Q: A tryptophan on a strand, with a leucine, phenylalanines and several aspartates nearby, marks this site on NT5C, a cytosolic 5' nucleotidase from Planctomycetota. The binder is a 63-residue miniprotein.

The target sequence is MNPLAPLDAESQRFGLLVDMDGVLVDFVTAALRLHDRMDVGENWPAGTWDFPTVLGISDREFWHPIHEAGAEFWASLTSYPWCDELLSLIADSGDWSILTSPSHDPYCSAGKISWLQQRFGRGFRNFLVGPPKWLCARPDQLLIDDNDSNVRNFRARGGQAILFPQPWNENHALTIDRISYVREQLEQARAIG

The starting binder is RELTEDEKDFFDSKYSIMKGAYNSIKSSSSDSSDELRDKMRDKWYQYFGDDDSNFDEIYDAIR

What kind of evidence is there, and how do the two meet?

A: Every structure and outcome here is computed, with no affinity measured. In the starting model, the binder's first helix runs past the target's Asp84, Leu87, Asp92, Arg119 and Phe120, while its second helix meets Asp95 and Trp96. Each variant is compared with the parent, the best design up to that point.

Q: Can Ile17→Leu in the binder be regarded as beneficial?

A: No, it is predicted to be strongly detrimental. Ile17, on the first helix, nestles against the target's Leu87, Trp96 and Phe120, and with leucine the binder has no reliable placement. The two side chains are equally large and similarly greasy but branch at different carbons, so this patch seems to select for shape.

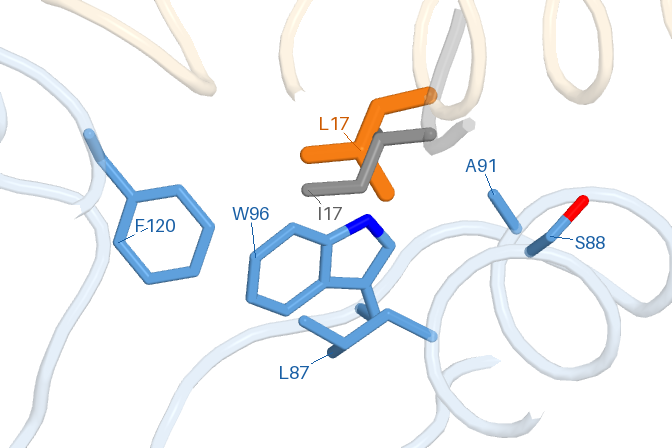
Ile17→Leu near the target's Leu87, Trp96 and Phe120, with the old side chain gray, the new one orange and target residues blue. Only one of the repeated predictions is pictured each time, with dashes for its possible hydrogen bonds; a bond that most other predictions lack is treated as absent in the text.

Q: Could Gly20→Ala boost predicted binding?

A: No, it is predicted to reduce binding a great deal. Gly20, about a turn further along the same helix, only grazes the target's Ser88, Ala91 and Asp92, yet adding a methyl group leaves the complex uncertain. Alanine usually suits a helix better than glycine, so the probable trouble is lack of room.

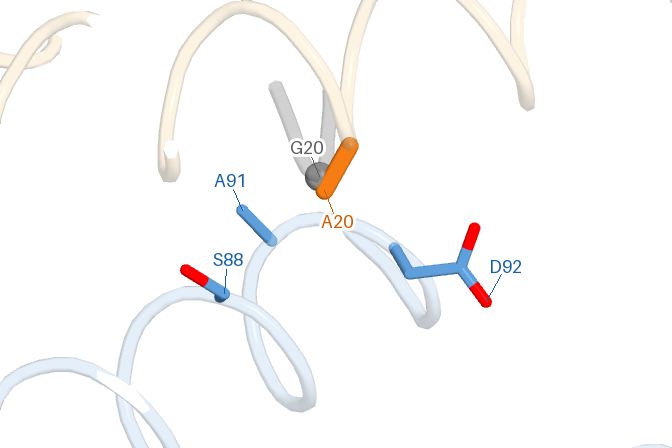
Gly20→Ala beside the target's Ser88, Ala91 and Asp92.

Q: Is Asn23→Tyr tolerated without loss of affinity?

A: No, much of the predicted affinity is lost. Asn23 on the first helix just brushes the target's Asp92, and the tyrosine variant cannot be positioned dependably. The ring may be too bulky, but so faint a starting contact doesn't explain a loss this large.

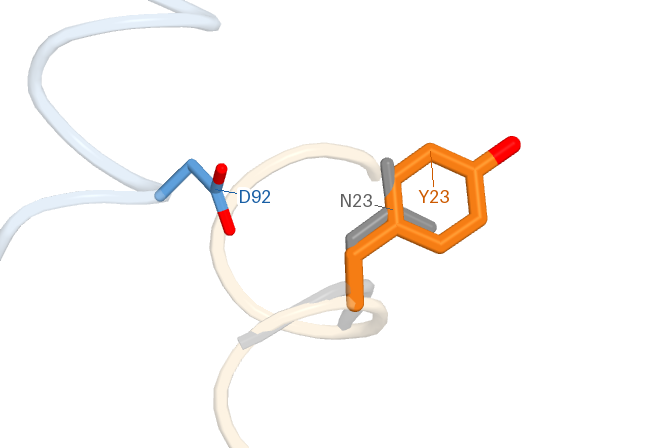
Asn23→Tyr next to the target's Asp92.

Q: Does Phe48→Trp benefit engagement of the target?

A: No, the prediction is far poorer. Phe48, on the second helix, lies against the target's Trp96 and Phe120, which Ile17 also touches. With tryptophan, no trustworthy binding arrangement emerges. It is still aromatic, but its larger double ring presumably fits badly among these neighbors.

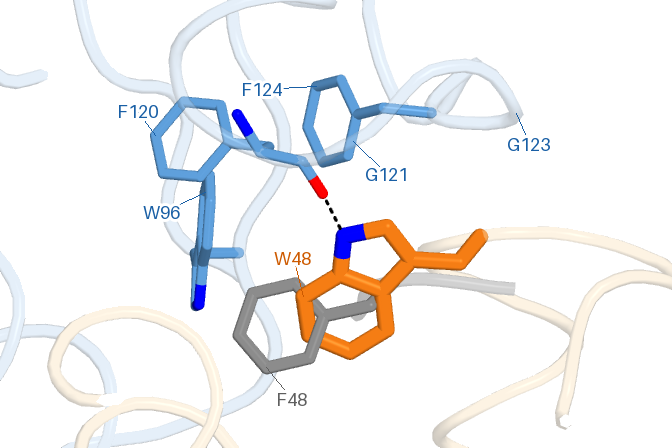
Phe48→Trp with the target's Trp96, Phe120 and Phe124.

Q: Could Ser13→Lys strengthen binding?

A: No, binding is expected to fall sharply. Ser13 on the first helix hydrogen-bonds to the target's Asp84 and Arg119 and rests against Arg119 and Phe120. The lysine variant has no clear docking position. A small hydroxyl can both donate and accept hydrogen bonds, whereas lysine only donates, needs more space and might bring its positive charge too near Arg119.

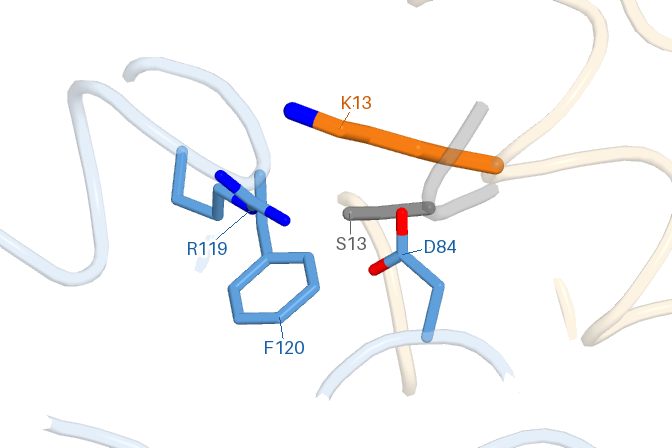
Ser13→Lys among the target's Asp84, Arg119 and Phe120.

Q: Does affinity hold up with Ser16→His?

A: No, the computed affinity plainly drops, though less than in the previous variants. Ser16 on the first helix touches the target's Asp84 and hydrogen-bonds through its own backbone to Ser88. Histidine keeps both interactions, so the contacts leave the decline unexplained.

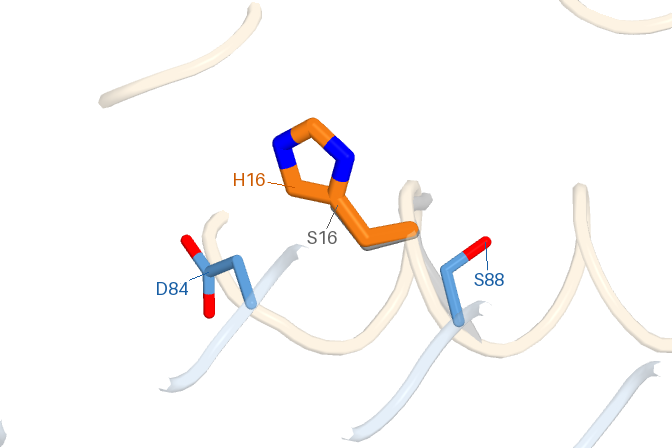
Ser16→His alongside the target's Asp84 and Ser88.

Q: Can Asp12→Trp be counted as beneficial?

A: No, it is predicted to be inconsequential. Asp12 on the first helix puts a negative charge close to the target's Asp84. Tryptophan removes that pairing of like charges and leans on Asp84 instead. The position evidently has room for a large side chain, but relieving the repulsion with a neutral ring brings no clear gain, and the parent stays.

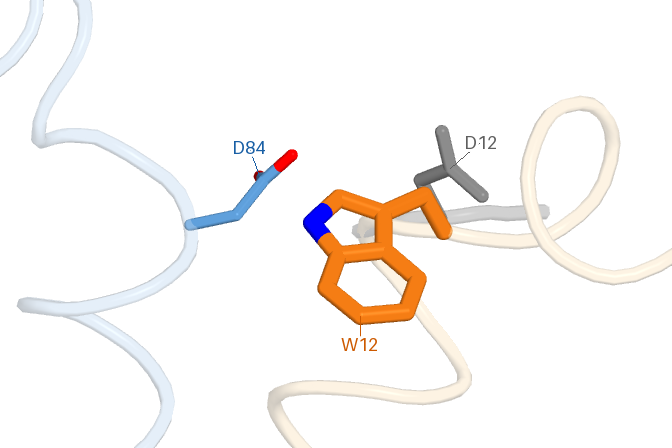
Asp12→Trp beside the target's Asp84.

Q: Might Tyr47→Ala boost binding?

A: No, it is expected to weaken binding severely. Tyr47 on the second helix hydrogen-bonds to the target's Asp95 and lies against both Asp95 and Trp96. Alanine has neither the ring nor the hydroxyl, which may be why the model no longer settles on a complex.

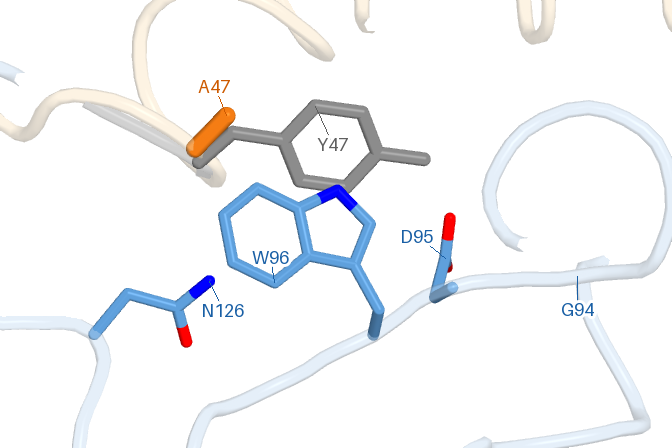
Tyr47→Ala, laid onto the parent's pose, near the target's Asp95 and Trp96.

Q: Is Phe48→Arg tolerated?

A: No, the modelled loss of affinity is large, and the binder's position becomes doubtful. Arginine puts a flexible, charged side chain where phenylalanine meets the target's Trp96 and Phe120. Taken with the tryptophan result, this suggests that the spot needs a nonpolar ring of about phenylalanine's size.

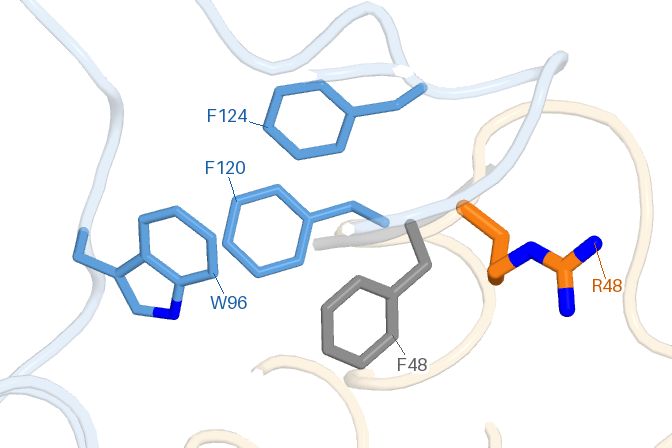
Phe48→Arg, laid onto the parent's pose, with the target's Trp96, Phe120 and Phe124.

Q: Would Tyr47→Gln be beneficial?

A: No, it is predicted to be very detrimental, with no dependable fit to the target. Glutamine could in principle hydrogen-bond to the target's Asp95, but it lacks tyrosine's reach and the broad face that meets Trp96. Being polar appears to be insufficient here.

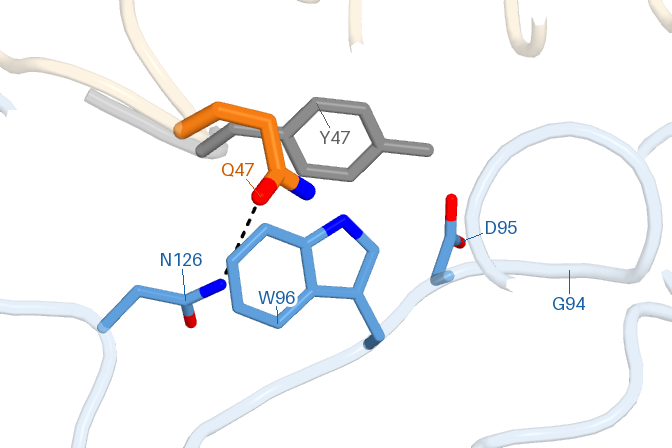
Tyr47→Gln near the target's Asp95 and Trp96.

Q: Could Gly20→Asn improve binding?

A: No, binding is expected to be far weaker, and the docking is again unresolved. Asparagine offers hydrogen-bonding groups to the target's Ser88 and Asp92, but it is larger than alanine. Both results fit a helix that passes too close to the target to carry a side chain here.

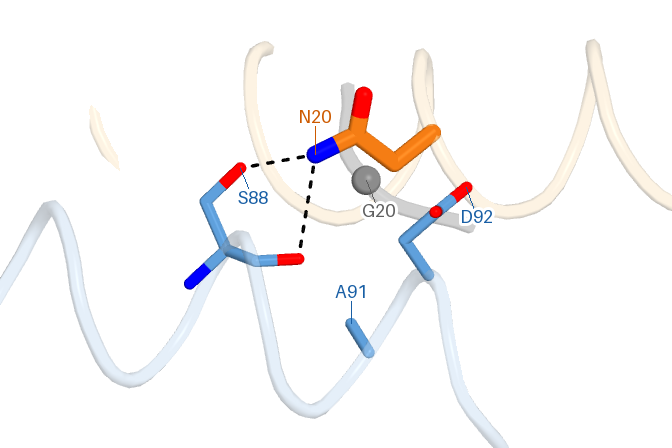
Gly20→Asn beside the target's Ser88, Ala91 and Asp92.

Q: Is Asp12→Arg tolerated without loss of affinity?

A: Yes, and predicted affinity even improves. The like-charge pairing with the target's Asp84 disappears, and arginine rests against that residue, although this model shows no salt bridge. Tryptophan also removes the repulsion and makes contact without a gain, so the advantage probably comes from a positive charge near the acid. This variant becomes the parent.

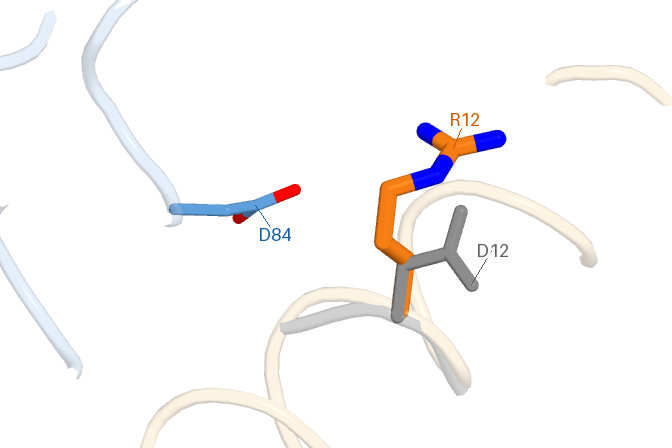
Asp12→Arg beside the target's Asp84.

Q: With Arg12 in place, is Asp9→Asn beneficial?

A: No, it makes little predicted difference. The binder's Asp9, early in the first helix, touches the target's Arg119 and forms a salt bridge with it. Asparagine keeps the contact and loses the bridge. That charge pair seems to contribute little, perhaps because water competes for it. The parent keeps Asp9.

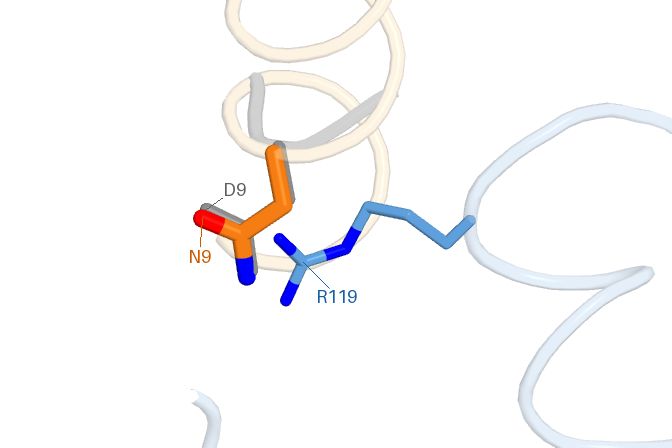
Asp9→Asn next to the target's Arg119.

Q: Could Ser24→Arg boost binding?

A: Yes, it is predicted to boost binding. Ser24 on the first helix engages only the target's Asp92, through close contact and hydrogen bonds involving the backbones. Arginine gives up those bonds but hydrogen-bonds to the backbone of Ala91, stretches along Asp92, Ser93 and Gly94, and forms a salt bridge with Asp95. Its length and charge appear well matched to this acidic stretch. Elsewhere, the binder's Arg12 gains a salt bridge with Asp84 and its Ser13 loses touch with Phe120, so the gain may not be wholly local. The new parent carries Asp12→Arg + Ser24→Arg.

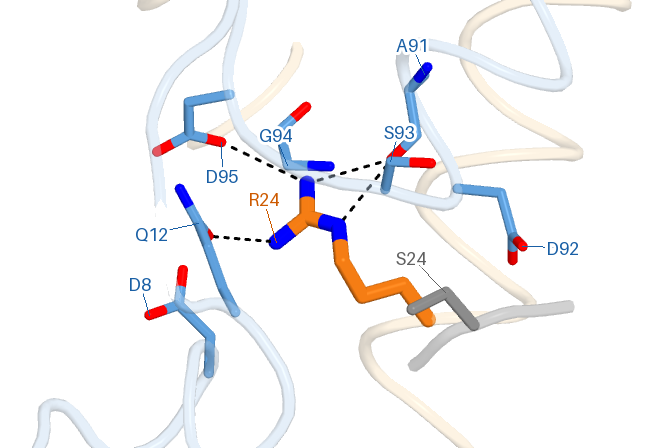
Ser24→Arg with the target's Ala91, Asp92, Ser93, Gly94 and Asp95.

Q: Does this parent tolerate Gly20→Asp?

A: No, predicted affinity falls steeply, and no convincing complex forms. Aspartate adds a negative charge near the target's Asp92, which may hurt. Neutral alanine and asparagine also do badly here, however, so crowding is the simplest explanation for all of them.

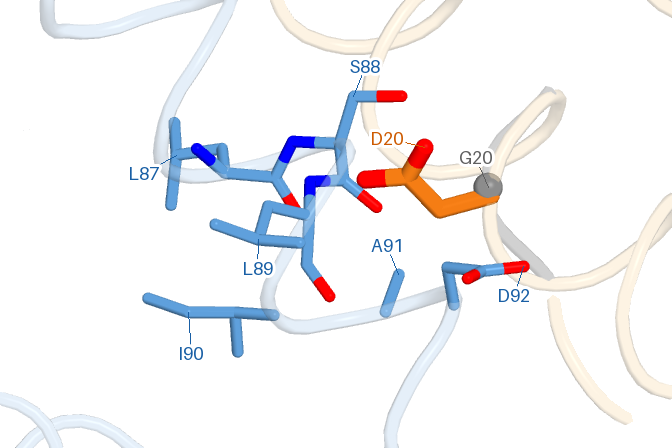
Gly20→Asp, laid onto the parent's pose, near the target's Ser88, Ala91 and Asp92.

Q: Can Tyr47→Arg be regarded as beneficial?

A: No, it is computed to be highly detrimental, leaving the binder without a reliable position. Arginine might be expected to pair with the target's Asp95, yet it replaces tyrosine no better than alanine or glutamine does. All of them lack the aromatic ring, which suggests that its fit against Asp95 and Trp96 matters more than charge.

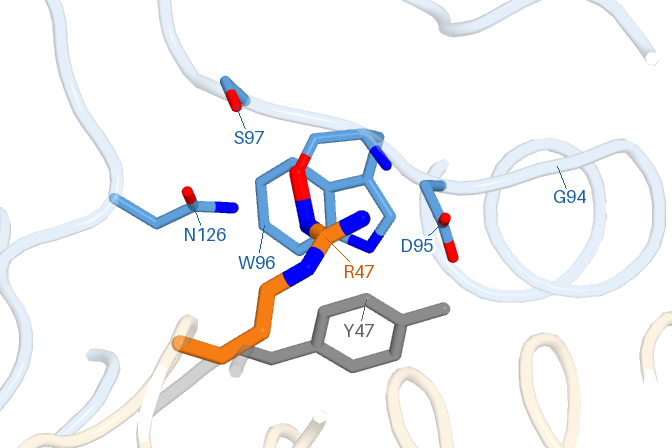
Tyr47→Arg near the target's Asp95 and Trp96.

Q: Might Ser28→Tyr strengthen binding?

A: No, modelled binding stays about level. Ser28, at the far end of the first helix, skims the target's Asp8, Glu10 and Ser11. Tyrosine makes contact with the target's Ala9, while the salt bridge from the binder's Arg12 to Asp84 disappears. The changes may offset each other, or both may be minor. The mutation is not carried forward.

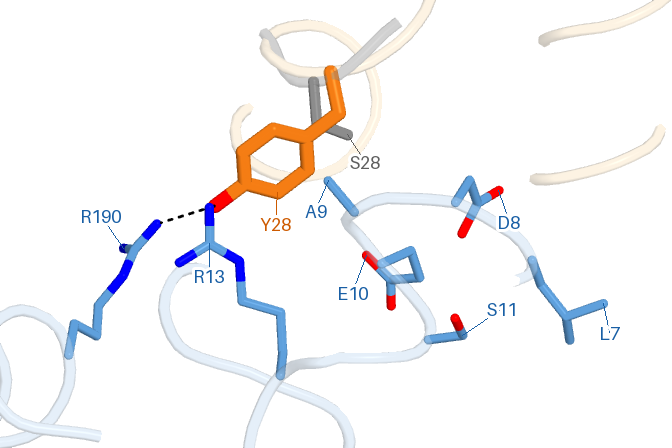
Ser28→Tyr near the target's Asp8, Ala9, Glu10 and Ser11.

Q: Which design comes out best overall?

A: The one with Asp12→Arg + Ser24→Arg. It is predicted to bind far better than the starting design, and its interface is modelled with confidence.

Its sequence is RELTEDEKDFFRSKYSIMKGAYNRIKSSSSDSSDELRDKMRDKWYQYFGDDDSNFDEIYDAIR

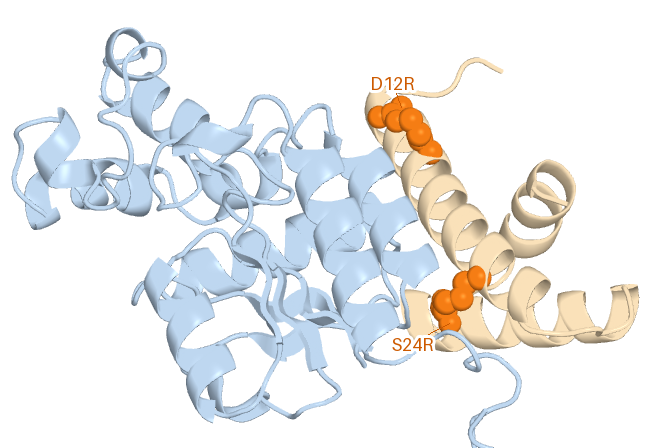
The final complex, with the target pale blue, the binder pale orange and the side chains that differ from the start as orange spheres.

Q: What does this target want from a binder?

A: The predictions favor a closely fitted nonpolar core with positive charge around it. The binder's Ile17 and Phe48 cover the target's Trp96 and Phe120, with Ile17 also reaching Leu87 and Phe48 reaching Phe124 in the final model. Tyr47 adds a ring against Trp96 and a hydrogen bond to Asp95. Along the first helix, the models prefer glycine at 20, a small hydroxyl at 13 for the target's Asp84 and Arg119, serine over histidine at 16, and asparagine over tyrosine at 23.

The predicted gains come from arginine at binder position 12, facing Asp84, and at 24, reaching Asp95. The binder's Lys43 and Gln46 also engage Asp95, and its Phe10 and Lys14 meet Phe120, though no variant tests these. Positions 9 and 28 seem more forgiving.

The predictions argue against adding a side chain at 20, reshaping the core even with similar residues, and introducing positive charge merely because an aspartate is near. At 13 and 47, that charge displaces a side chain that already appears to fit.